# Designing a minibinder for a RidA family protein

The target is a RidA family protein from Alphaproteobacteria.

Target sequence: METERYDIIEGPGRPSICLGMARGDWFTTCCTANDFSLDITGQTRDIFDVFDRHMAEAGTDISKVLFVQFWLKHMSDYDAVNAVWADWIDPENPPARSCVRADMANPNALIEIRIYAARD

Starting binder: NNYYEFFASMKPEKFEGMSPELFELMAQLMAQTVAQMTGYPTDVEGEWNDKGELTLTIKKDSDFGPDVVAEMTATFDDDGRIKKAELDYYPPKQ

Modelled complex:
């Protein structure tokens, strides 16, 4: 069974990781925003844009997302993140979700998100 | 913050069509969520019965030994994919 990887990070001084991967009937991806100068709404939209591209590459889509983990730097941002979430999610196929406070490795990251989805 | 409500939001029908690998991965993710919510370690134990049914049991440590927080049970079709799933989950002990 072949493993697919998306957005492979490598090179001197960088950890060797991928942001997204798929194998068999499952897919996962995780990242922070590409532009940390954005506010919480912008950083969250930035991440969801990456997720949409990775899901398309993996042959899956938002209706097949099963589990979502949010790490949120400031819990006061919870309502703003939920507004972006409501625009992005498939309301007929809501995933399981957990949201906890965390510090990310980059101090300017306001949010980090991981998703898991099924695929055919 | 209440892991009972976390499990209550899940629909077992969404597990239909999954491989055993994805089903176990989902159990591990649920266990991780309980650990994050409670601060207690969790574990997932799997058992196949004589009828070819898989039960994945999610346990959380407590002051008096492990508590079962959920059981995920599946039957499989001829292609090895989940035909039917059940989720049983239990409130936190007082």
């Amino acid at each position: 069974m072949e493993t697919e990887r998306y957005d492979i990070i490598e090179g001197p001084g960088r950890p060797s990781i991928c942001l997204g991967m798929a194998r068999g009937d499952w897919f996962t991806t995780c990242c922070t925003a590409n532009d940390f100068s954005l506010d919480i709404t912008g950083q969250t939209r930035d991440i969801f844009d990456v997720f949409d591209r990775h899901m398309a590459e993996a042959g899956t889509d938002i209706s097949k997302v099963l589990f979502v983990q949010f790490w949120l730097k400031h819990m006061s941002d919870y309502d703003a993140v939920n507004a972006v979430w409501a625009d992005w999610i498939d309301p007929e196929n809501p995933p399981a979700r957990s949201c906890v406070r965390a510090d990310m490795a980059n101090p300017n990251a306001l949010i980090e998100i991981r998703i898991y989805a099924a695929r055919d | 913050n209440n892991y009972y409500e976390f499990f209550a939001s899940m629909k077992p029908e969404k597990f239909e069509g999954m491989s055993p690998e994805l089903f176990e991965l989902m159990a591990q993710l649920m266990a991780q969520t309980v650990a994050q919510m409670t601060g207690y370690p969790t574990d997932v134990e799997g058992e196949w019965n004589d009828k070819g049914e898989l039960t994945l049991t999610i346990k959380k440590d407590s002051d008096f030994g492990p508590d079962v927080v959920a059981e995920m049970t599946a039957t499989f079709d001829d292609d090895g994919r989940i035909k039917k799933a059940e989720l049983d989950y239990y409130p936190p002990k007082q």

Every structure and binding effect described here is a computer prediction, with nothing measured.

## L to A at position 25, R to F at position 81

How does the binder respond to these swaps in helix 2 and strand 4?

Result: The candidate is far less likely to bind, by the model, and cannot be placed reliably. In the baseline, so far the starting design, binder L25 rests against target W26 and Y116, while binder R81 forms a salt bridge with target D25. Losing either the bulk or the charge could be responsible.

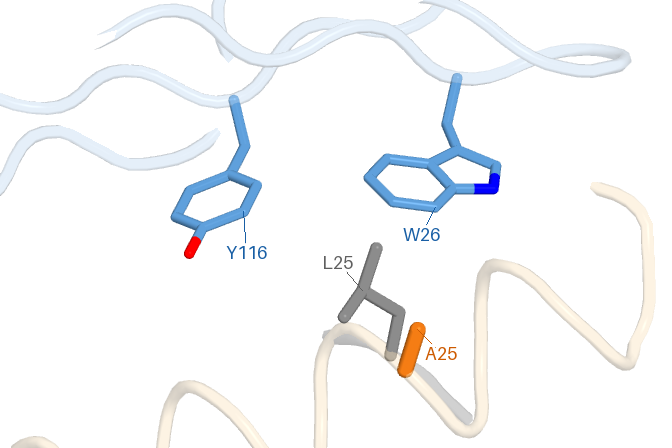
L to A at position 25 near target W26 and Y116, with the old side chain gray, the new one orange and target residues blue. The close-ups each come from a single predicted structure, whose polar contacts are dashed; the text goes by what most predictions agree on, which may be fewer bonds.

## S to N at position 19, L to I at position 29

What follows from changing a loop residue along with helix 2?

Result: This pair scores far below the baseline, with no dependable binding mode. Binder S19 hydrogen-bonds to target D25 through both backbone and side chain, and binder L29 touches target F67 and Y116. Both replacements keep the general chemistry, so shape may matter at one or both sites.

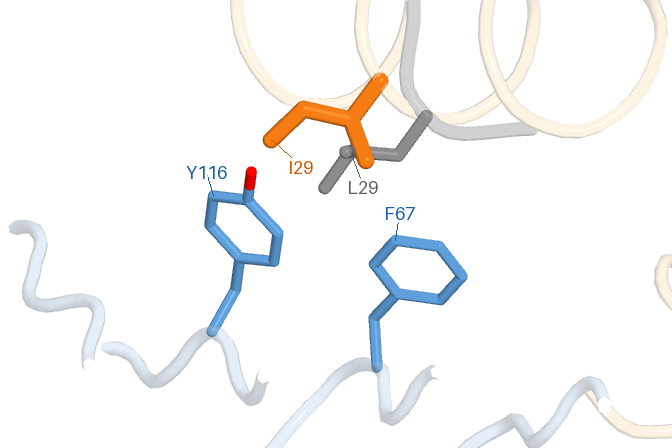
L to I at position 29, with target F67 and Y116.

## S to P at position 19, L to I at position 29

What if proline accompanies the same isoleucine?

Result: The swaps are expected to hurt badly, and the binder's placement is uncertain. Proline lacks serine's hydroxyl and backbone NH, so it cannot donate hydrogen bonds to target D25. Since binder I29 appears in both candidates, however, position 19 need not be the cause.

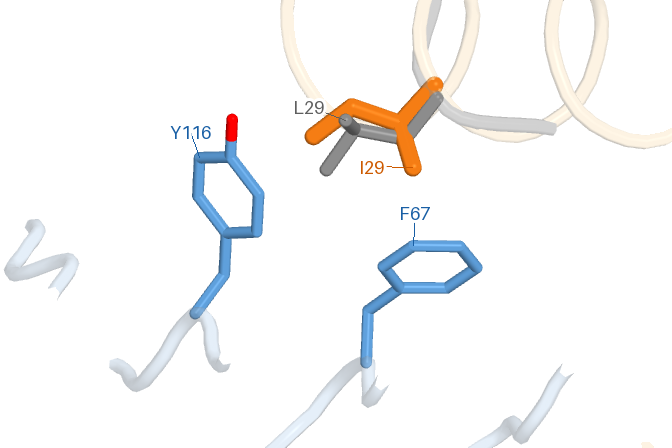
L to I at position 29, overlaid on the earlier design's pose, with target F67 and Y116.

## E to Q at position 21, L to H at position 29

How does helix 2 take an amide and a histidine?

Result: The combination is predicted to be strongly deleterious, leaving no trustworthy pose. Binder E21 has no lasting target contact in the baseline. Suspicion therefore falls on binder H29, whose polar ring may suit target F67 and Y116 less well than leucine.

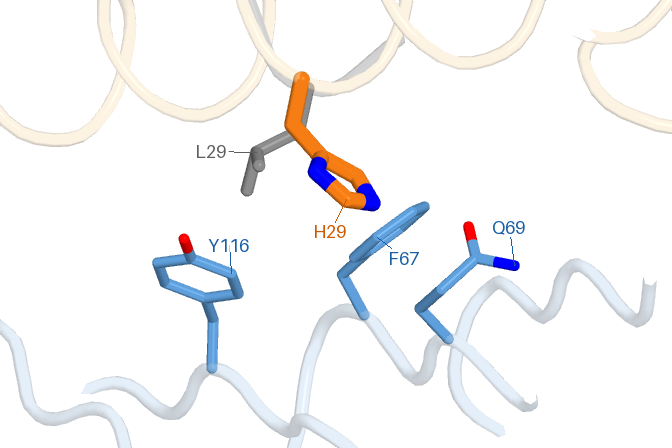
L to H at position 29, overlaid on the earlier design's pose, with target F67, Q69 and Y116.

## T to S at position 57

Does removing a methyl group from strand 2 matter?

Result: The swap is predicted to be neutral and is not kept. Neither side chain consistently reaches the target.

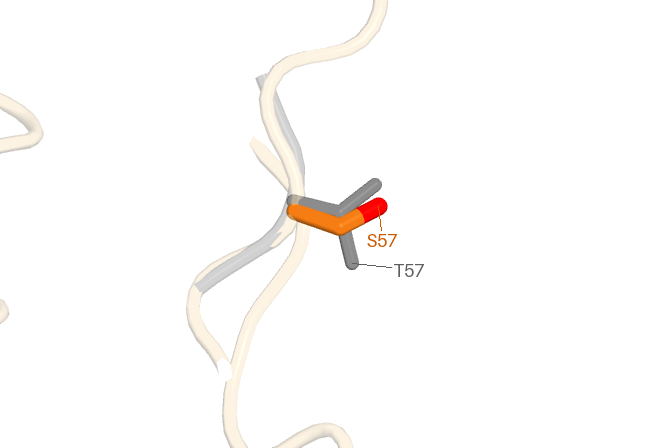
T to S at position 57, with no target residue near enough to show.

## L to E at position 25, R to L at position 81

What happens when helix 2 gains a charge and strand 4 loses one?

Result: This is a much poorer predicted binder, with no reliable docked arrangement. Glutamate replaces the nonpolar group beside target W26 and Y116, and leucine cannot form a salt bridge with target D25. The two effects cannot be separated.

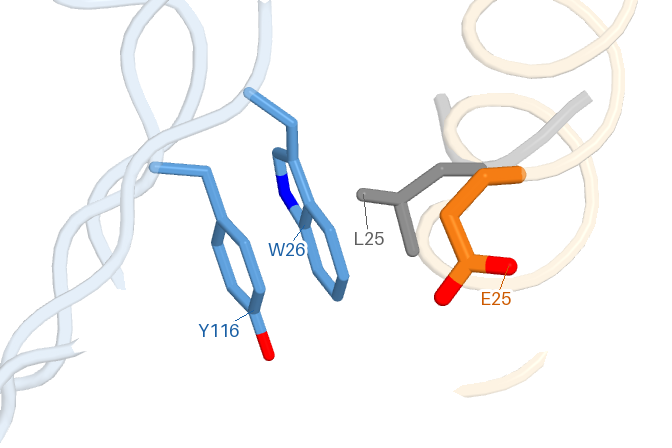
L to E at position 25, with target W26 and Y116.

## L to F at position 25

How does an aromatic ring fare here on its own?

Result: It scores far below the baseline, and the model finds no convincing pose. This single swap shows that binder position 25 is sensitive. Phenylalanine is still hydrophobic, so leucine's size and shape probably fit better against target W26 and Y116.

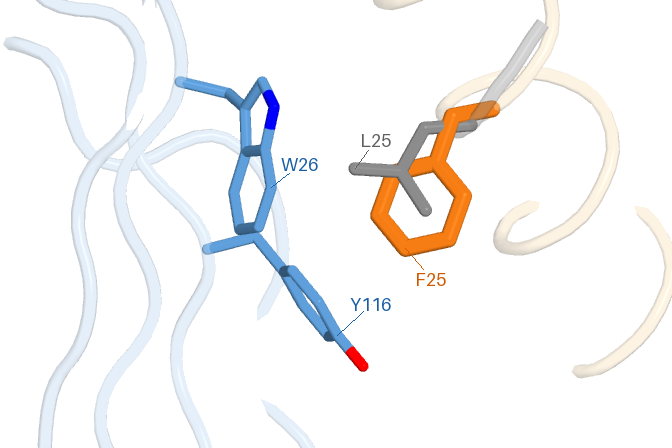
L to F at position 25, with target W26 and Y116.

## L to F at position 22, L to V at position 29

What comes of enlarging one helix 2 residue and shrinking another?

Result: The candidate is more likely to bind, by the model, and becomes the baseline. Binder F22 keeps leucine's contacts with target D25, W26, L66 and A118 and adds A117, while binder V29 still meets target F67 and Y116. The ring may fill its site more fully, though neither swap is tested alone.

Other contacts shift too. Binder E21 gains a salt bridge with target R23, binder M26 moves from target L66 to Y116, and binder K14 replaces M18 against target L66.

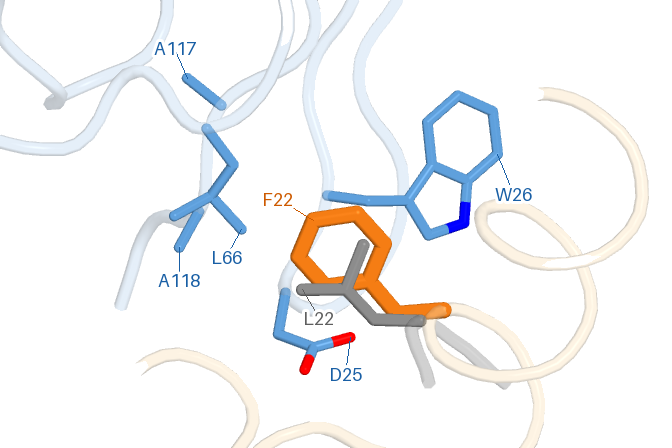
L to F at position 22, with target D25, W26, L66, A117 and A118.

## E to Q at position 21, Q to H at position 36

How do these polar swaps in helix 2 compare with the baseline?

Result: They are expected to hurt. Uncharged binder Q21 loses the salt bridge to target R23, and binder H36 only grazes target W71, where glutamine makes a hydrogen bond. Either loss could explain the decline.

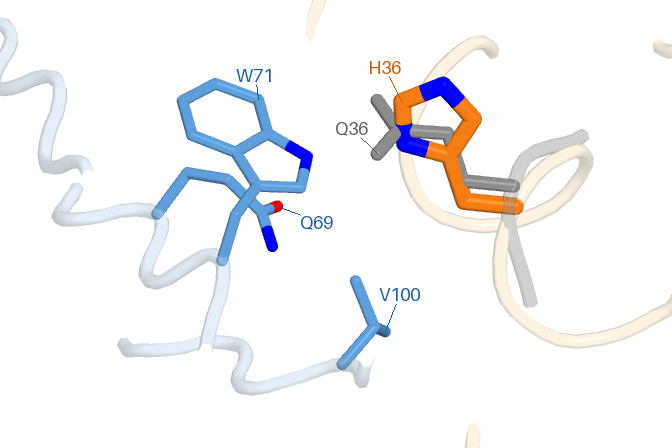
Q to H at position 36, with target Q69, W71 and V100.

## M to F at position 26

What does a ring do in the middle of helix 2?

Result: The candidate scores about level with the baseline and is set aside. Methionine touches target F67 and Y116, whereas phenylalanine touches L66 and F67. Binder E21 gains a hydrogen bond to target W26, but binder L25 loses target Y116, so the changes may cancel.

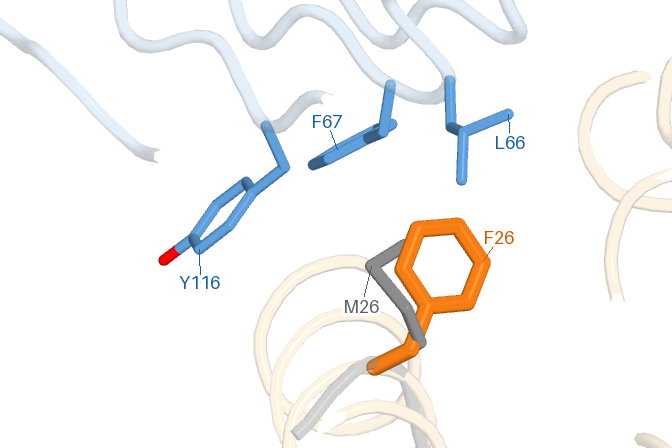
M to F at position 26, with target L66, F67 and Y116.

## F to V at position 6, P to R at position 20

How do a smaller residue in helix 1 and a charge in helix 2 work together?

Result: The pair is predicted to be beneficial, and both swaps carry forward. Binder F6 lies against target F67, whereas V6 meets target R97 and S98. Position 20 has no stable target contact with either residue, but binder E21 gains a hydrogen bond to target W26. Valine may seat helix 1 better, although arginine could contribute indirectly.

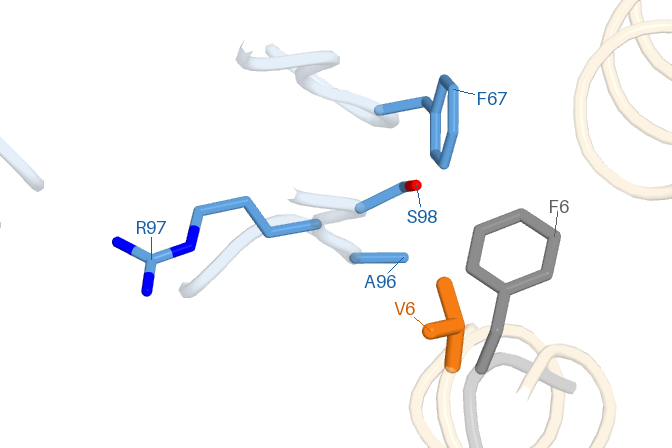
F to V at position 6, with target F67, A96, R97 and S98.

## I to V at position 82

Does trimming this strand 4 residue make a difference?

Result: The model rates binding as essentially unchanged, so the baseline stays. Neither isoleucine nor valine holds a contact with the target.

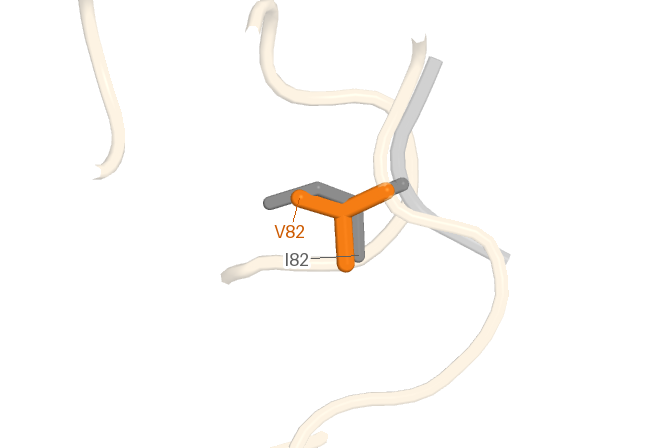
I to V at position 82, with no target residue near enough to show.

## K to D at position 14, F to D at position 22

What is the effect of aspartates in the loop and helix 2?

Result: The binder is far less likely to bind, by the model, and has no credible pose. In the baseline, binder K14 touches target L66 and hydrogen-bonds to the backbone of target N93 and P94, which aspartate's side chain cannot mimic. Binder D22 also brings a negative charge to a largely nonpolar site beside target D25. Both are plausible liabilities.

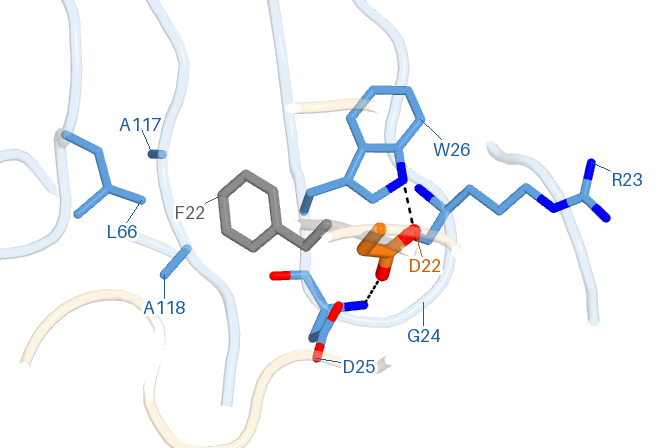
F to D at position 22, with target residues including D25, W26, L66 and A118.

## M to F at position 26, with V6 and R20 present

How does this helix 2 swap behave in the current binder?

Result: It scores above the baseline and is adopted. The ring again trades target Y116 for L66 while keeping F67, and binder M10 loses target A96. These contacts do not explain why a previously neutral swap now helps, but its value appears to depend on the surrounding sequence.

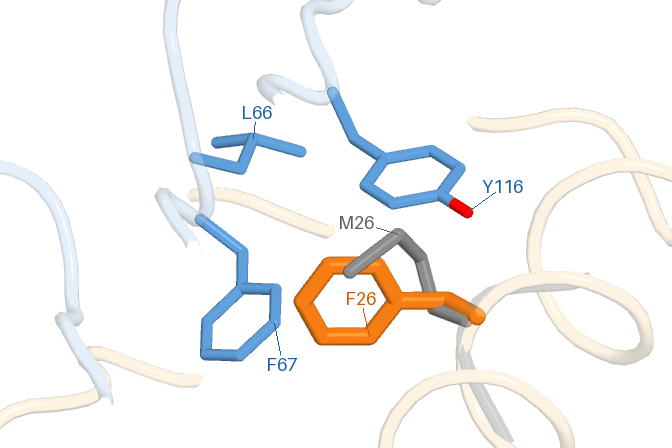
M to F at position 26, with target L66, F67 and Y116.

## F to Y at position 22, L to E at position 25

What do a hydroxyl and a carboxylate bring to helix 2?

Result: Together they make a poorer predicted binder. Binder Y22 keeps the ring's contacts and adds a hydrogen bond to the backbone of target A117, but binder E25 gives up leucine's contact with target W26. Binder E21 and Q36 also lose their links to target R23 and W71, respectively. The new bond apparently cannot offset these losses.

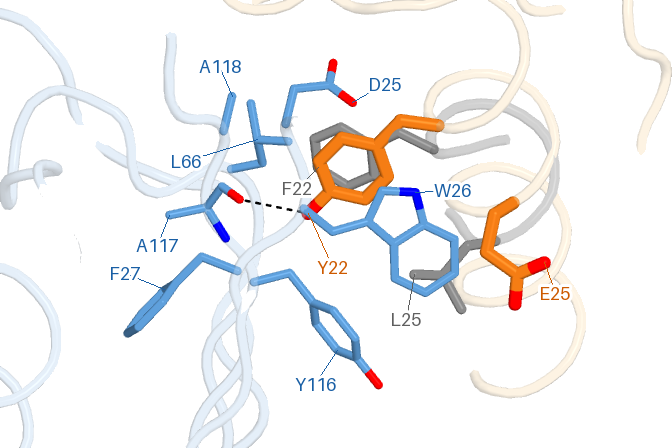
F to Y at position 22 and L to E at position 25, with target residues including W26, Y116 and A117.

## K to Y at position 14, M to E at position 18

How does the binder take these two loop swaps?

Result: They are predicted to be highly deleterious. Both original residues only brush the target in this baseline. Binder Y14 settles against target L66, but binder E18 sits close to the likewise negative target D25. Repulsion may explain why binder F22 loses target A117, binder F26 loses target L66, and binder M30 loses target F67.

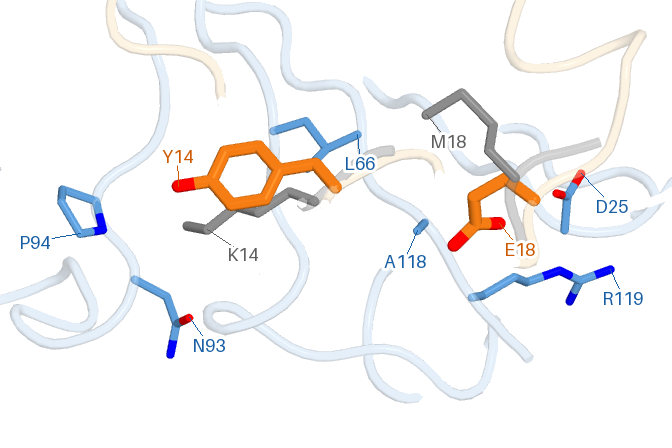
K to Y at position 14 and M to E at position 18, with target residues including D25, L66 and N93.

## E to D at position 21, F to Y at position 22

What about a shorter acid next to tyrosine in helix 2?

Result: This candidate scores below the baseline. Binder D21 keeps the charge but loses both the salt bridge to target R23 and the hydrogen bond to target W26, probably for lack of reach. Binder Y22 again bonds to the backbone of target A117, though it loses A118. Tyrosine's own effect remains unresolved.

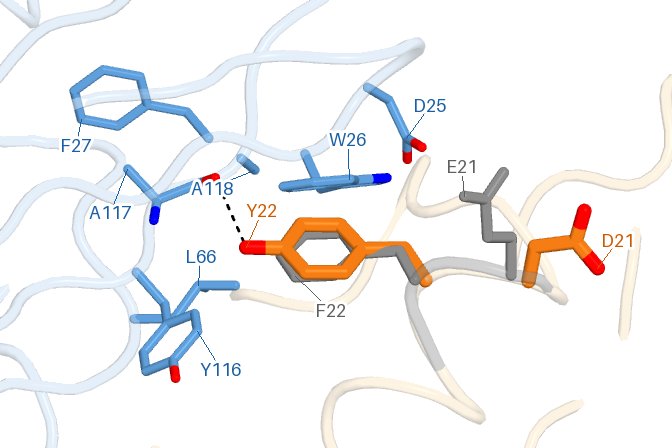
F to Y at position 22 and E to D at position 21, with target residues including D25, W26 and A117.

## E to D at position 21, V to L at position 29

What if that aspartate is paired with helix 2's original leucine?

Result: The swaps are expected to hurt greatly. Binder D21 again misses target R23 and W26, and binder L29 keeps target Y116 but loses F67. The drop exceeds that of the previous candidate, suggesting that valine fits better now that the binder carries F22 and F26.

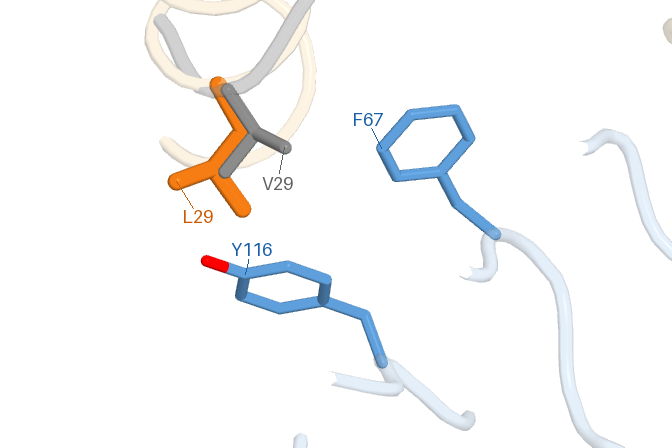
V to L at position 29, with target F67 and Y116.

## What the predictions favor

The best design is a far better predicted binder than the start, with a confidently modelled interface. It carries V6, R20, F22, F26 and V29.

Final binder: NNYYEVFASMKPEKFEGMSREFFELFAQVMAQTVAQMTGYPTDVEGEWNDKGELTLTIKKDSDFGPDVVAEMTATFDDDGRIKKAELDYYPPKQ

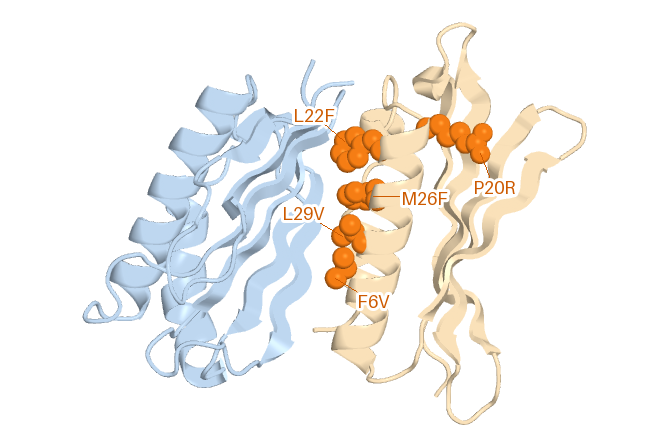
The final complex, with the target pale blue, the binder pale orange and side chains that differ from the start as orange spheres.

The predictions favor a closely fitted, nonpolar face on helix 2. Binder F22 sits among target D25, W26, L66, A117 and A118, with binder L25 also against W26. Binder F26, V29, M30 and T33 gather around target F67, with F26 reaching L66 and V29 reaching Y116. From helix 1, the small V6 meets target R97 and S98.

Polar partners border this face. Binder S19 hydrogen-bonds to target D25, and binder R81 pairs with its charge. Binder E21 has the length to reach target R23 and W26, and binder Q36 hydrogen-bonds to target W71.

The model disfavors phenylalanine at binder position 25. Combined swaps also caution, less directly, against acids at positions 18, 22 and 25, shortening or neutralizing E21, isoleucine or histidine at position 29, and giving up S19, Q36 or R81.